# Antibody Fv variants against a YCII-related domain-containing protein

The target is a bacterial YCII-related domain-containing protein.

Target sequence: MTTLFAIHALDRDGALPVRLAHYDAHKAFLSDTSAHGVRIVMSGPLMSDDGEAMIGSLFLVEAPDRSHVEAFNRADPFHAAGIWRAVTITRFLRRQG

Starting Fv, numbered sequentially along each chain: VH: EVQLVQSGAEVKKPGASVKVSCKASGYTFTYHSIHWVRQAPGQGLEWIGGINLLNLRPFYRRKFQGRVTMTADTSTSTVYMELSSLRSEDTAVYYCARSPPYFSHLRYWGQGTLVTVSS VL: DVQVTQSPSSLSASVGDRVTITCRSSESINPGGFPYLVSWYLHKPGKAPQLLIYEDSVRASGVPDRFSGSGSGTDFTLTISSLQPEDFATYYCQQGDDYTSTFGQGTKVEIK

The two are predicted to dock like this:
């Protein structure tokens, strides 16, 4: 029934303050994904190498198809806040983990 | 380089308040959180709470809710922790420490401030 | 509040020994459904604590590779593969999330 998708979203330059201002809303959105027909397998911020700054978002989700994943991504408060400069949604086949 | 410099040692009587400062340098002050951790004599480390410096919202361990206030002055890059209604068991070394906002790992620490509560 | 228990409370060891300290928590997921993360610290009398490991297993910058963190869920381990003279200290695990944190009670590593 479901297929895995990777969502790789990179923040635009200067987005960190905006990301931080919307972070609680983002977490609330992620805590209930059933309305979008997706299940989060894993998710988290992409980090700078020194571990001190969030620079993007990564999700691995199960969904019936790409359109469900696209709708889920568009509904994220981070999308409306204009935080991401580049979002790539790619089908993923789990070989290990 | 990142530095957190705390105010000096304090001696207080029971029932009083103490306000400890933590002056930050070497980084963008508002892009981080400052936490407070204490260690009483012979005891382990105890987290008190912190403050998100972008939105100036404090968050406290439930045990300290109502007795602790954390504030910041962005013009001086200084965080304050005020603890009221002091008791002898509040005698401890108080540390400020920095984390990324919305994380709890504490990479950079102040030198510590001894607060002694005695009659 | 998450309860965090370290074991052992203390241990005696010699330079060169492999040392293992464990940290167990009452919960792995916060009320909002997000995981708690574990960090490890070294603390010597008269000095500020030093971050060794964060995000369960990521070594902090400047920390020697003899220190490693592992584990998942509610059970976590700090390992020192070959104890050095400067490693005699008290070690703390810390479990936390966005707005909360809890330290274990500490493990004192003493020279035999």
């Amino acid at each position: 029934m479901t297929t895995l998708f990777a969502i790789h979203a990179l923040d635009r330059d200067g987005a960190l303050p905006v990301r931080l201002a919307h972070y609680d809303a983002h977490k609330a959105f992620l805590s209930d994904t059933s309305a979008h027909g997706v299940r989060i397998v894993m998710s988290g911020p992409l980090m700078s190498d020194d571990g001190e700054a969030m620079i993007g978002s990564l999700f691995l989700v199960e969904a019936p198809d790409r359109s469900h994943v696209e709708a889920f991504n568009r509904a994220d408060p981070f999308h409306a806040a204009g935080i991401w400069r580049a979002v790539t949604i790619t089908r993923f086949l789990r070989r290990q983990g | 380089e990142v530095q957190l410099v705390q105010s000096g040692a304090e001696v207080k009587k029971p029932g009083a308040s103490v306000k400890v400062s933590c002056k930050a340098s070497g980084y963008t002050f508002t892009y981080h959180s400052i936490h407070w951790v204490r260690q009483a004599p012979g005891q382990g480390l105890e987290w008190i709470g912190g403050i998100n410096l972008l939105n100036l919202r404090p968050f406290y361990r439930r045990k300290f809710q109502g007795r602790v206030t954390m504030t910041a002055d962005t013009s001086t890059s200084t965080v304050y922790m005020e603890l009221s209604s002091l008791r002898s068991e509040d005698t401890a070394v108080y540390y400020c420490a920095r984390s990324p906002p919305y994380f709890s790992h504490l990479r950079y620490w102040g030198q510590g401030t001894l607060v002694t509560v005695s009659s | 509040d998450v309860q965090v228990t370290q074991s052992p409370s203390s241990l005696s060891a010699s330079v060169g020994d492999r040392v293992t300290i464990t940290c167990r928590s009452s919960e792995s997921i916060n009320p909002g459904g997000f995981p708690y993360l574990v960090s490890w610290y070294l603390h010597k009398p008269g000095k500020a604590p030093q971050l060794l490991i964060y995000e369960d297993s990521v070594r902090a910058s400047g920390v020697p590779d003899r220190f490693s963190g592992s584990g998942s869920g509610t059970d976590f381990t700090l390992t020192i593969s070959s104890l050095q003279p400067e490693d005699f200290a008290t070690y703390y695990c810390q479990q936390g999330d966005d707005y909360t944190s809890t330290f274990g009670q500490g493990t004192k590593v003493e020279i035999k």

All structures and effects on binding described here come from computation, not from experiment.

## Mutant 1

Heavy-chain Arg107 to Tyr with light-chain Asn30 to Tyr makes predicted binding far weaker than that of the starting design. In CDR-H3, Arg107 forms a salt bridge with target Glu52 and hydrogen-bonds to the target Asp50 backbone, whereas Asn30 has no stable contact. The mutant cannot be placed reliably, but losing a positive charge beside this acidic loop is a plausible cause.

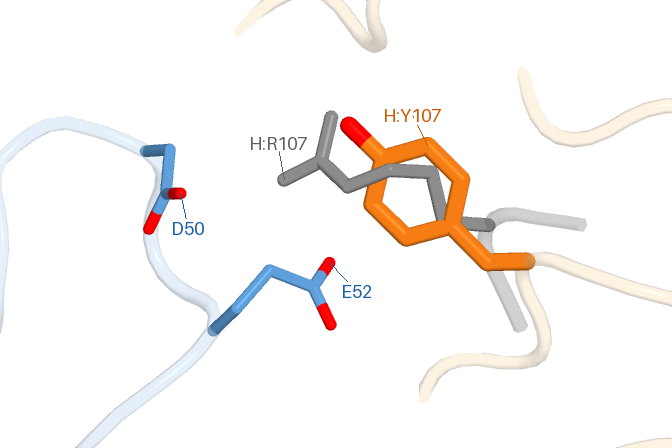
Heavy-chain Arg107 (gray) to Tyr (orange), with target Asp50 and Glu52 (blue). Dashes in these pictures mark polar contacts in a single prediction; some don't hold up in repeat predictions, and the text doesn't count them.

## Mutant 2

Heavy-chain Tyr102 to His with light-chain Phe34 to Glu outperforms the start in silico and becomes the running best. Glu34, in CDR-L1, trades packing against target Lys27 for a salt bridge. His102, in CDR-H3, still touches target Tyr23 but not Leu20, and heavy-chain Arg57 loses its salt bridge to target Asp24. The new charge pair may outweigh these losses.

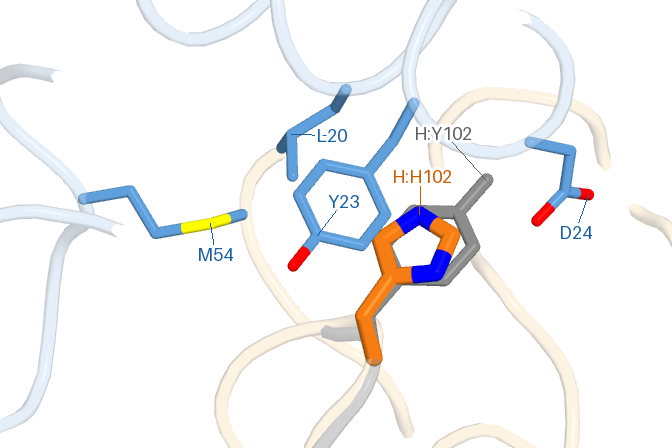
Heavy-chain Tyr102 to His, with target Leu20, Tyr23 and Asp24.

## Mutant 3

Heavy-chain His32 to Tyr with heavy-chain His102 to Asp is strongly disfavored by the calculation. His32, in CDR-H1, only grazes target Glu52, while His102 rests against target Tyr23. A carboxylate may suit that aromatic neighbor poorly, though the mutant's geometry is too uncertain to tell.

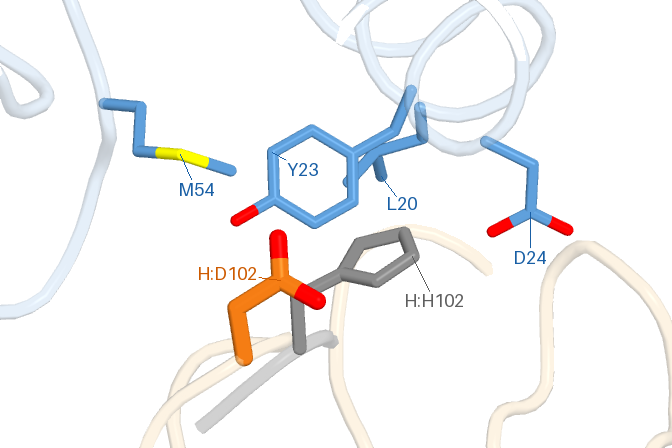
Heavy-chain His102 to Asp, with target Leu20, Tyr23 and Asp24.

## Mutant 4

With heavy-chain Phe103 to Tyr and His105 to Gln, predicted affinity is much lower. Phe103 lies against target Met47 and Met54, while His105 merely brushes target Gly51 and Glu52. No dependable model emerges, but burying a hydroxyl between methionines could be costly.

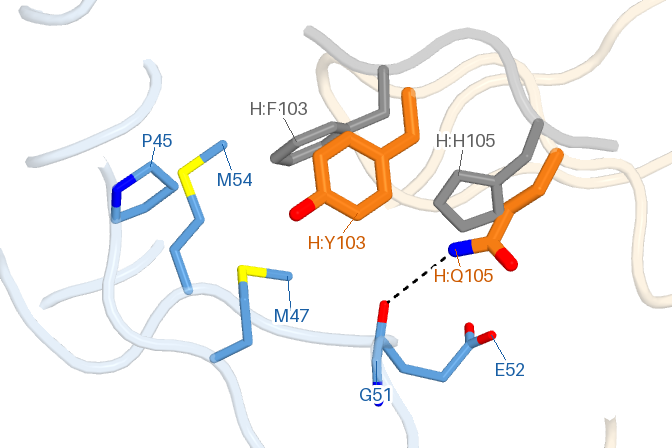
Heavy-chain Phe103 to Tyr and His105 to Gln, with target Met47, Gly51, Glu52 and Met54.

## Mutant 5

Light-chain Gly32 to Asp and Glu34 to Trp give higher predicted affinity, and both are carried forward. Where glycine has no lasting contact, Asp32 takes over the salt bridge to target Lys27, while Trp34 packs against target Tyr23 and Lys27. CDR-L1 now supplies both charge and aromatic surface, which probably explains the gain. Heavy-chain His105 also gains a hydrogen bond to target Glu52.

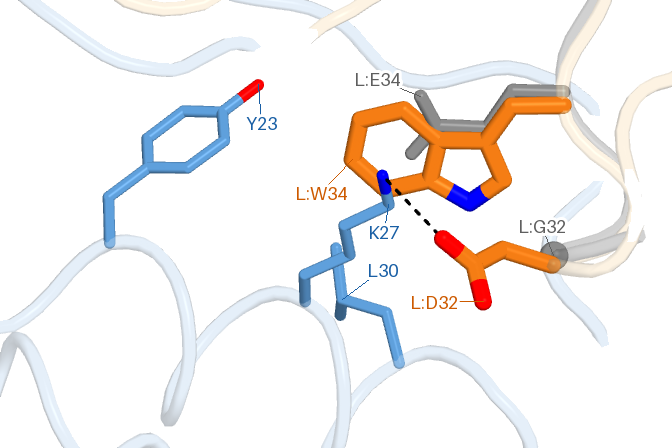
Light-chain Gly32 to Asp and Glu34 to Trp, with target Tyr23, Lys27 and Leu30.

## Mutant 6

Heavy-chain Pro100 to His with light-chain Trp34 to Arg underperforms by a wide margin in silico. Pro100 sits against target Glu52, and Trp34 against target Tyr23 and Lys27. Arginine might repel the lysine, and removing proline might reshape CDR-H3, but the new contacts cannot be modelled reliably.

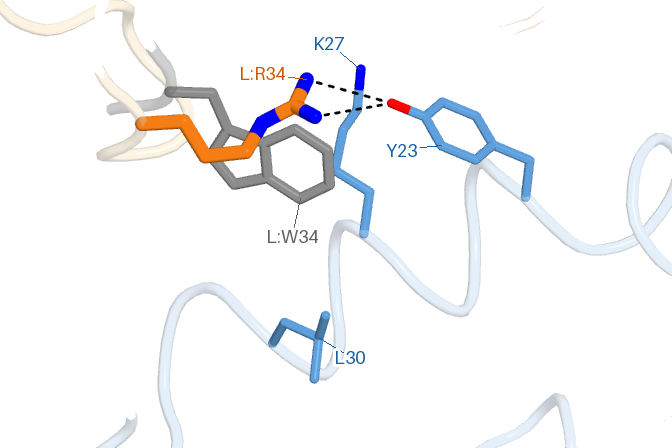
Light-chain Trp34 to Arg, with target Tyr23, Lys27 and Leu30.

## Mutant 7

Heavy-chain His102 to Tyr is predicted to be beneficial and joins the running best. Tyrosine keeps the contact with target Tyr23 and regains both packing against target Leu20 and a hydrogen bond to its backbone, presumably through its longer reach. Light-chain Asp98 also engages target Tyr23, although heavy-chain His105 loses its bond to target Glu52. This single replacement suggests that mutant 2 gains despite its histidine.

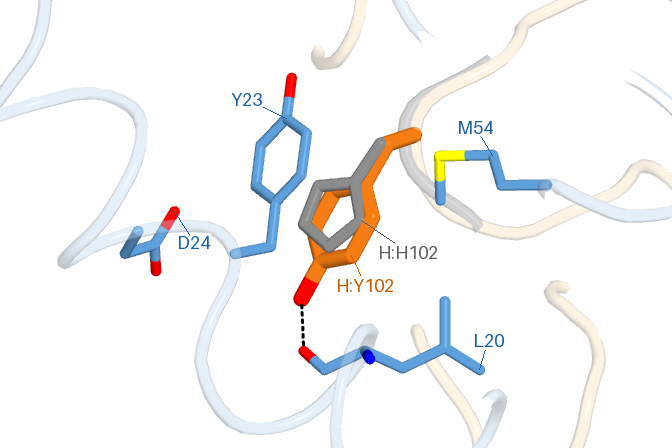
Heavy-chain His102 to Tyr, with target Leu20, Tyr23 and Asp24.

## Mutant 8

Heavy-chain His32 to Phe and Leu54 to Phe make predicted binding stronger, and both are kept. Phe32 packs against target Glu52, which histidine does not steadily touch. Phe54, in CDR-H2, covers target Leu20 and Ala21 as leucine does. Heavy-chain Tyr31 also picks up target Leu16, and heavy-chain His105 again bonds to Glu52. Broader packing may explain the gain, though neither replacement is isolated.

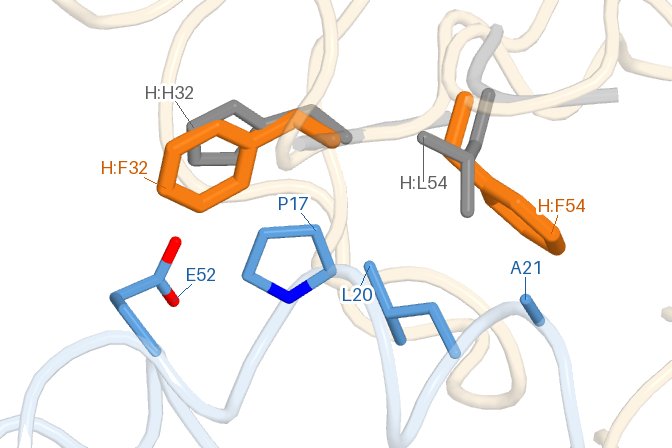
Heavy-chain His32 to Phe and Leu54 to Phe, with target Leu20, Ala21 and Glu52.

## Mutant 9

Light-chain Asp32 to Gly and Trp34 to Phe are together predicted to be strongly deleterious. Glycine gives up the salt bridge to target Lys27, and the smaller ring reaches that lysine but not target Tyr23. Light-chain Asp98 also leaves Tyr23 and lies near the like-charged target Asp24, which may add repulsion.

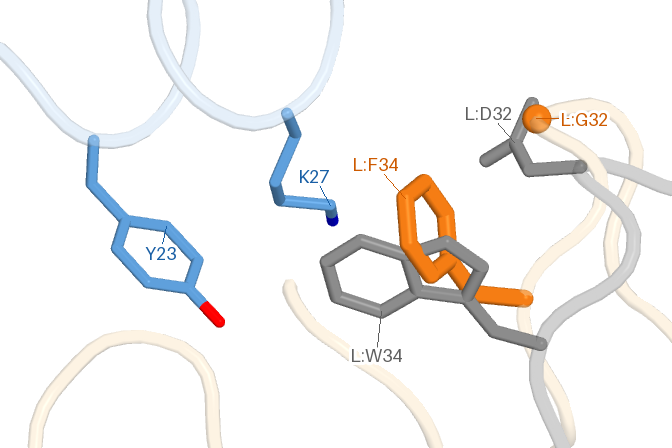
Light-chain Asp32 to Gly and Trp34 to Phe, with target Tyr23 and Lys27.

## Mutant 10

Light-chain Tyr54 to Met is predicted to be neutral and is not kept. This framework tyrosine hydrogen-bonds to the target Asp50 backbone and lies against target Gly51. Methionine retains only the packing, so the hydrogen bond appears dispensable.

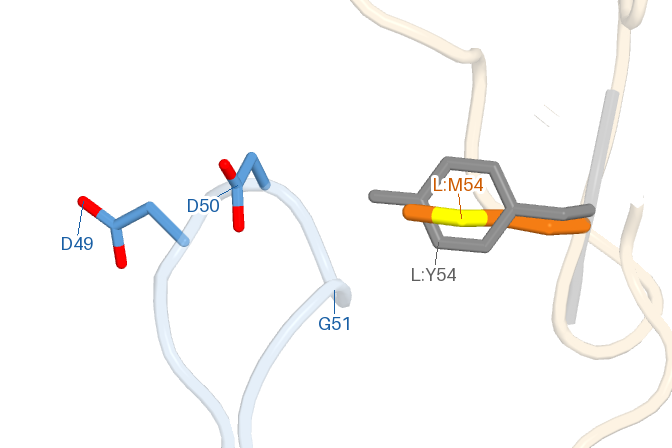
Light-chain Tyr54 to Met, with target Asp49, Asp50 and Gly51.

## Mutant 11

Heavy-chain Phe54 to Leu and Leu106 to Phe give far lower predicted affinity. Leu54 still touches target Leu20 and Ala21, and neither residue at 106 has a stable target contact, so local contacts do not explain the drop. Elsewhere, heavy-chain Tyr102 loses its hydrogen bond to target Leu20, and target Tyr23 loses packing from light-chain Trp34 and a hydrogen bond from light-chain Asp98. Bulk at 106 may displace neighboring loops.

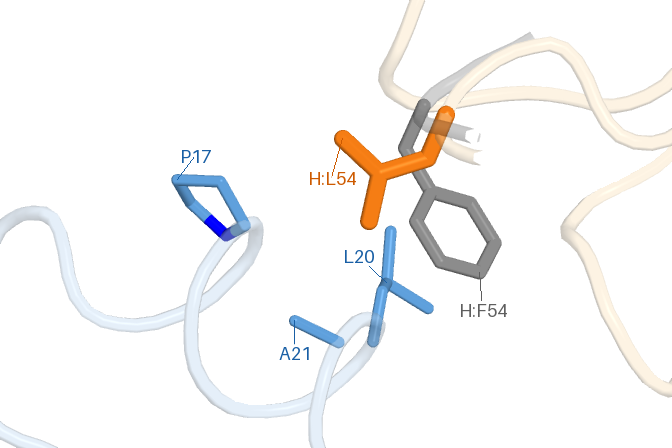
Heavy-chain Phe54 to Leu, with target Pro17, Leu20 and Ala21.

## Mutant 12

Heavy-chain Phe32 to Tyr with light-chain Tyr99 to Gly is disfavored by the calculation. Tyr32 preserves packing against target Glu52, whereas Gly99, in CDR-L3, drops the hydrogen bond to target Asp24, making it the likelier cause. Heavy-chain Tyr102 shifts its hydrogen bond from target Leu20 to Asp24, and heavy-chain Phe54 leaves target Ala21.

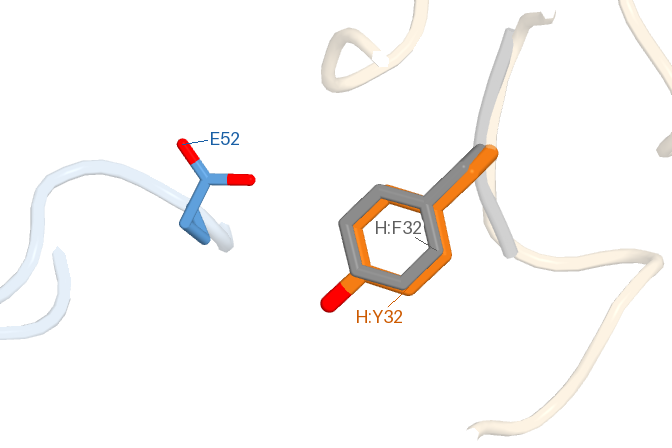
Heavy-chain Phe32 to Tyr, with target Glu52.

## Mutant 13

Heavy-chain Phe54 to Leu and His105 to Phe leave predicted binding about unchanged, so the running best stands. Leu54 keeps target Leu20 and Ala21, while Phe105 only skims target Gly51 and Glu52 instead of hydrogen-bonding to them. Unless the effects cancel, both replacements are tolerated, which points to Phe106 as the liability in mutant 11.

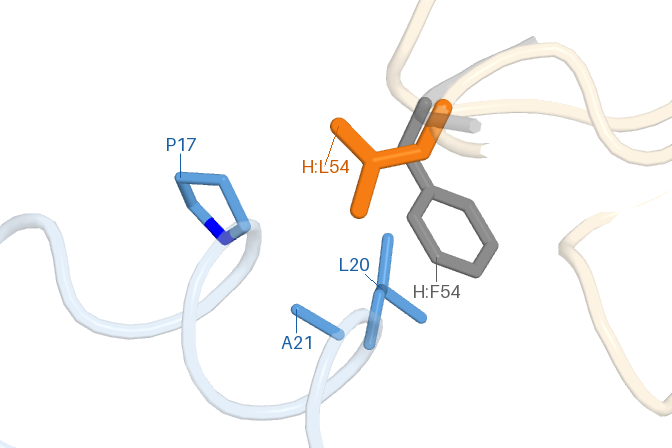
Heavy-chain Phe54 to Leu, with target Pro17, Leu20 and Ala21.

## Mutant 14

With heavy-chain Phe54 to Val and His105 to Trp, predicted binding is much weaker. The short valine reaches target Leu20 but no longer Ala21, and Trp105 forfeits the hydrogen bonds to target Gly51 and Glu52. Mutant 13 loses those bonds without a net penalty, so reduced packing at 54 or excess bulk at 105 seems more likely responsible.

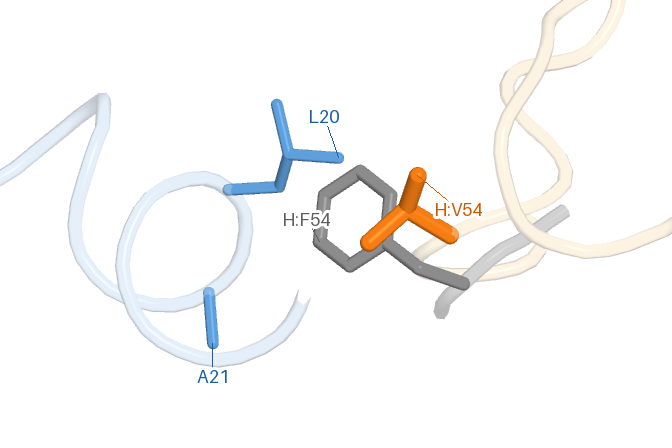
Heavy-chain Phe54 to Val, with target Leu20 and Ala21.

## Mutant 15

Light-chain Tyr54 to Asn roughly matches the running best in silico and is not adopted. Asparagine keeps neither the bond to target Asp50 nor the packing against target Gly51, suggesting that this framework position contributes little.

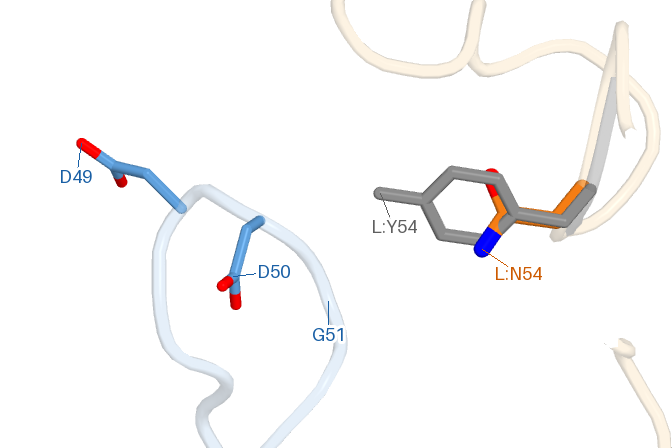
Light-chain Tyr54 to Asn, with target Asp49, Asp50 and Gly51.

## Mutant 16

Heavy-chain His105 to Tyr with light-chain Tyr36 to Lys underperforms in silico. Tyr105 keeps the hydrogen bond to the target Gly51 backbone but not that to target Glu52, and light-chain Tyr54 loses its contacts. Similar losses are tolerated above. Neither residue at 36 steadily touches the target, so an indirect effect on CDR-L1 is possible.

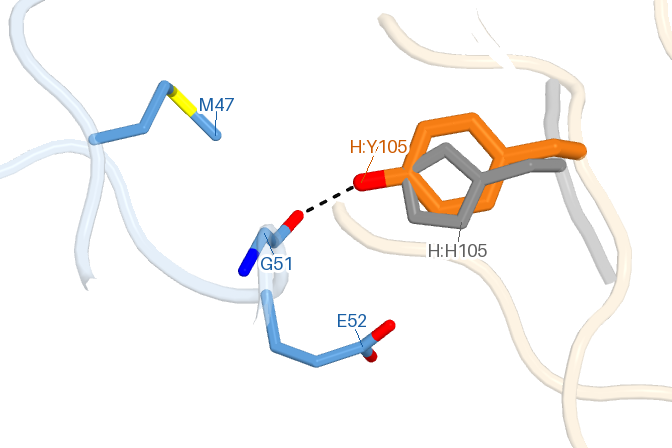
Heavy-chain His105 to Tyr, with target Met47, Gly51 and Glu52.

## Mutant 17

Heavy-chain Phe54 to Leu with heavy-chain Arg107 to Leu is heavily disfavored by the calculation. Leu54 holds target Leu20 and Ala21 and adds Pro17. Leu107 still lies against target Glu52 but loses the salt bridge to it and the hydrogen bond to the target Asp50 backbone. Together with mutants 1 and 13, this implicates the loss of arginine.

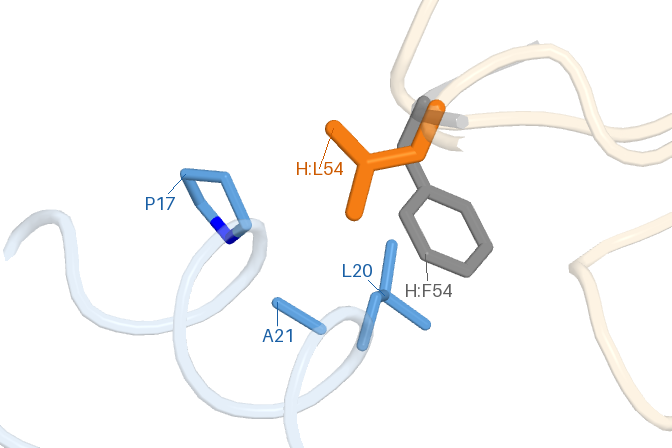
Heavy-chain Phe54 to Leu, with target Pro17, Leu20 and Ala21.

## Mutant 18

Light-chain Asp32 to Asn lowers predicted affinity. The neutral amide loses the salt bridge and scarcely reaches target Lys27, and light-chain Trp34 slips off target Tyr23. Since the side chains are similar in size, the charge appears to be what matters.

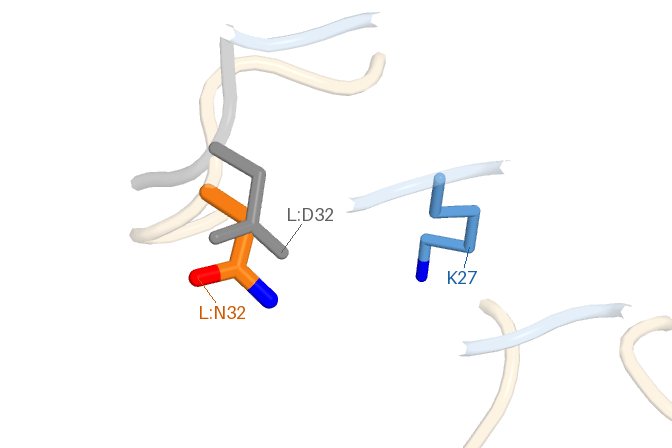
Light-chain Asp32 to Asn, with target Lys27.

## Final design and what the predictions favor

Mutant 8 is the overall best, with a confidently modelled interface and far stronger predicted binding than the start. Its net replacements are heavy-chain His32 to Phe and Leu54 to Phe, and light-chain Gly32 to Asp and Phe34 to Trp.

Final sequence: VH: EVQLVQSGAEVKKPGASVKVSCKASGYTFTYFSIHWVRQAPGQGLEWIGGINLFNLRPFYRRKFQGRVTMTADTSTSTVYMELSSLRSEDTAVYYCARSPPYFSHLRYWGQGTLVTVSS VL: DVQVTQSPSSLSASVGDRVTITCRSSESINPDGWPYLVSWYLHKPGKAPQLLIYEDSVRASGVPDRFSGSGSGTDFTLTISSLQPEDFATYYCQQGDDYTSTFGQGTKVEIK

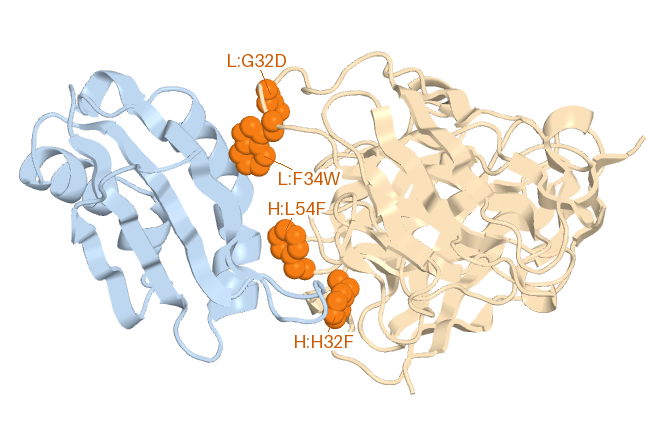
The final complex, with the target pale blue, the binder pale orange and side chains that differ from the start as orange spheres.

Along the target's helical surface, the predictions favor an acid at light-chain 32 for target Lys27, beside a large aromatic at light-chain 34 that spans target Tyr23 and Lys27. Heavy-chain 102 does best as tyrosine, reaching target Leu20, and heavy-chain 54 as phenylalanine or leucine. Light-chain Asp98 and Tyr99 add polar contacts to this surface.

At the target's acidic loop, the predictions favor heavy-chain Arg107, which joins heavy-chain Arg98 in pairing with target Glu52, while heavy-chain Phe32 and Pro100 provide packing. The nearby target Met47 and Met54 appear to suit the nonpolar ring of heavy-chain Phe103.

The calculation disfavors neutralizing light-chain Asp32. Paired replacements also argue, less directly, against a positive charge at light-chain 34 or 36, glycine at light-chain 99, losing heavy-chain Arg107 or Pro100, an acid at heavy-chain 102, a hydroxyl at heavy-chain 103, and oversized side chains at heavy-chain 105 or 106.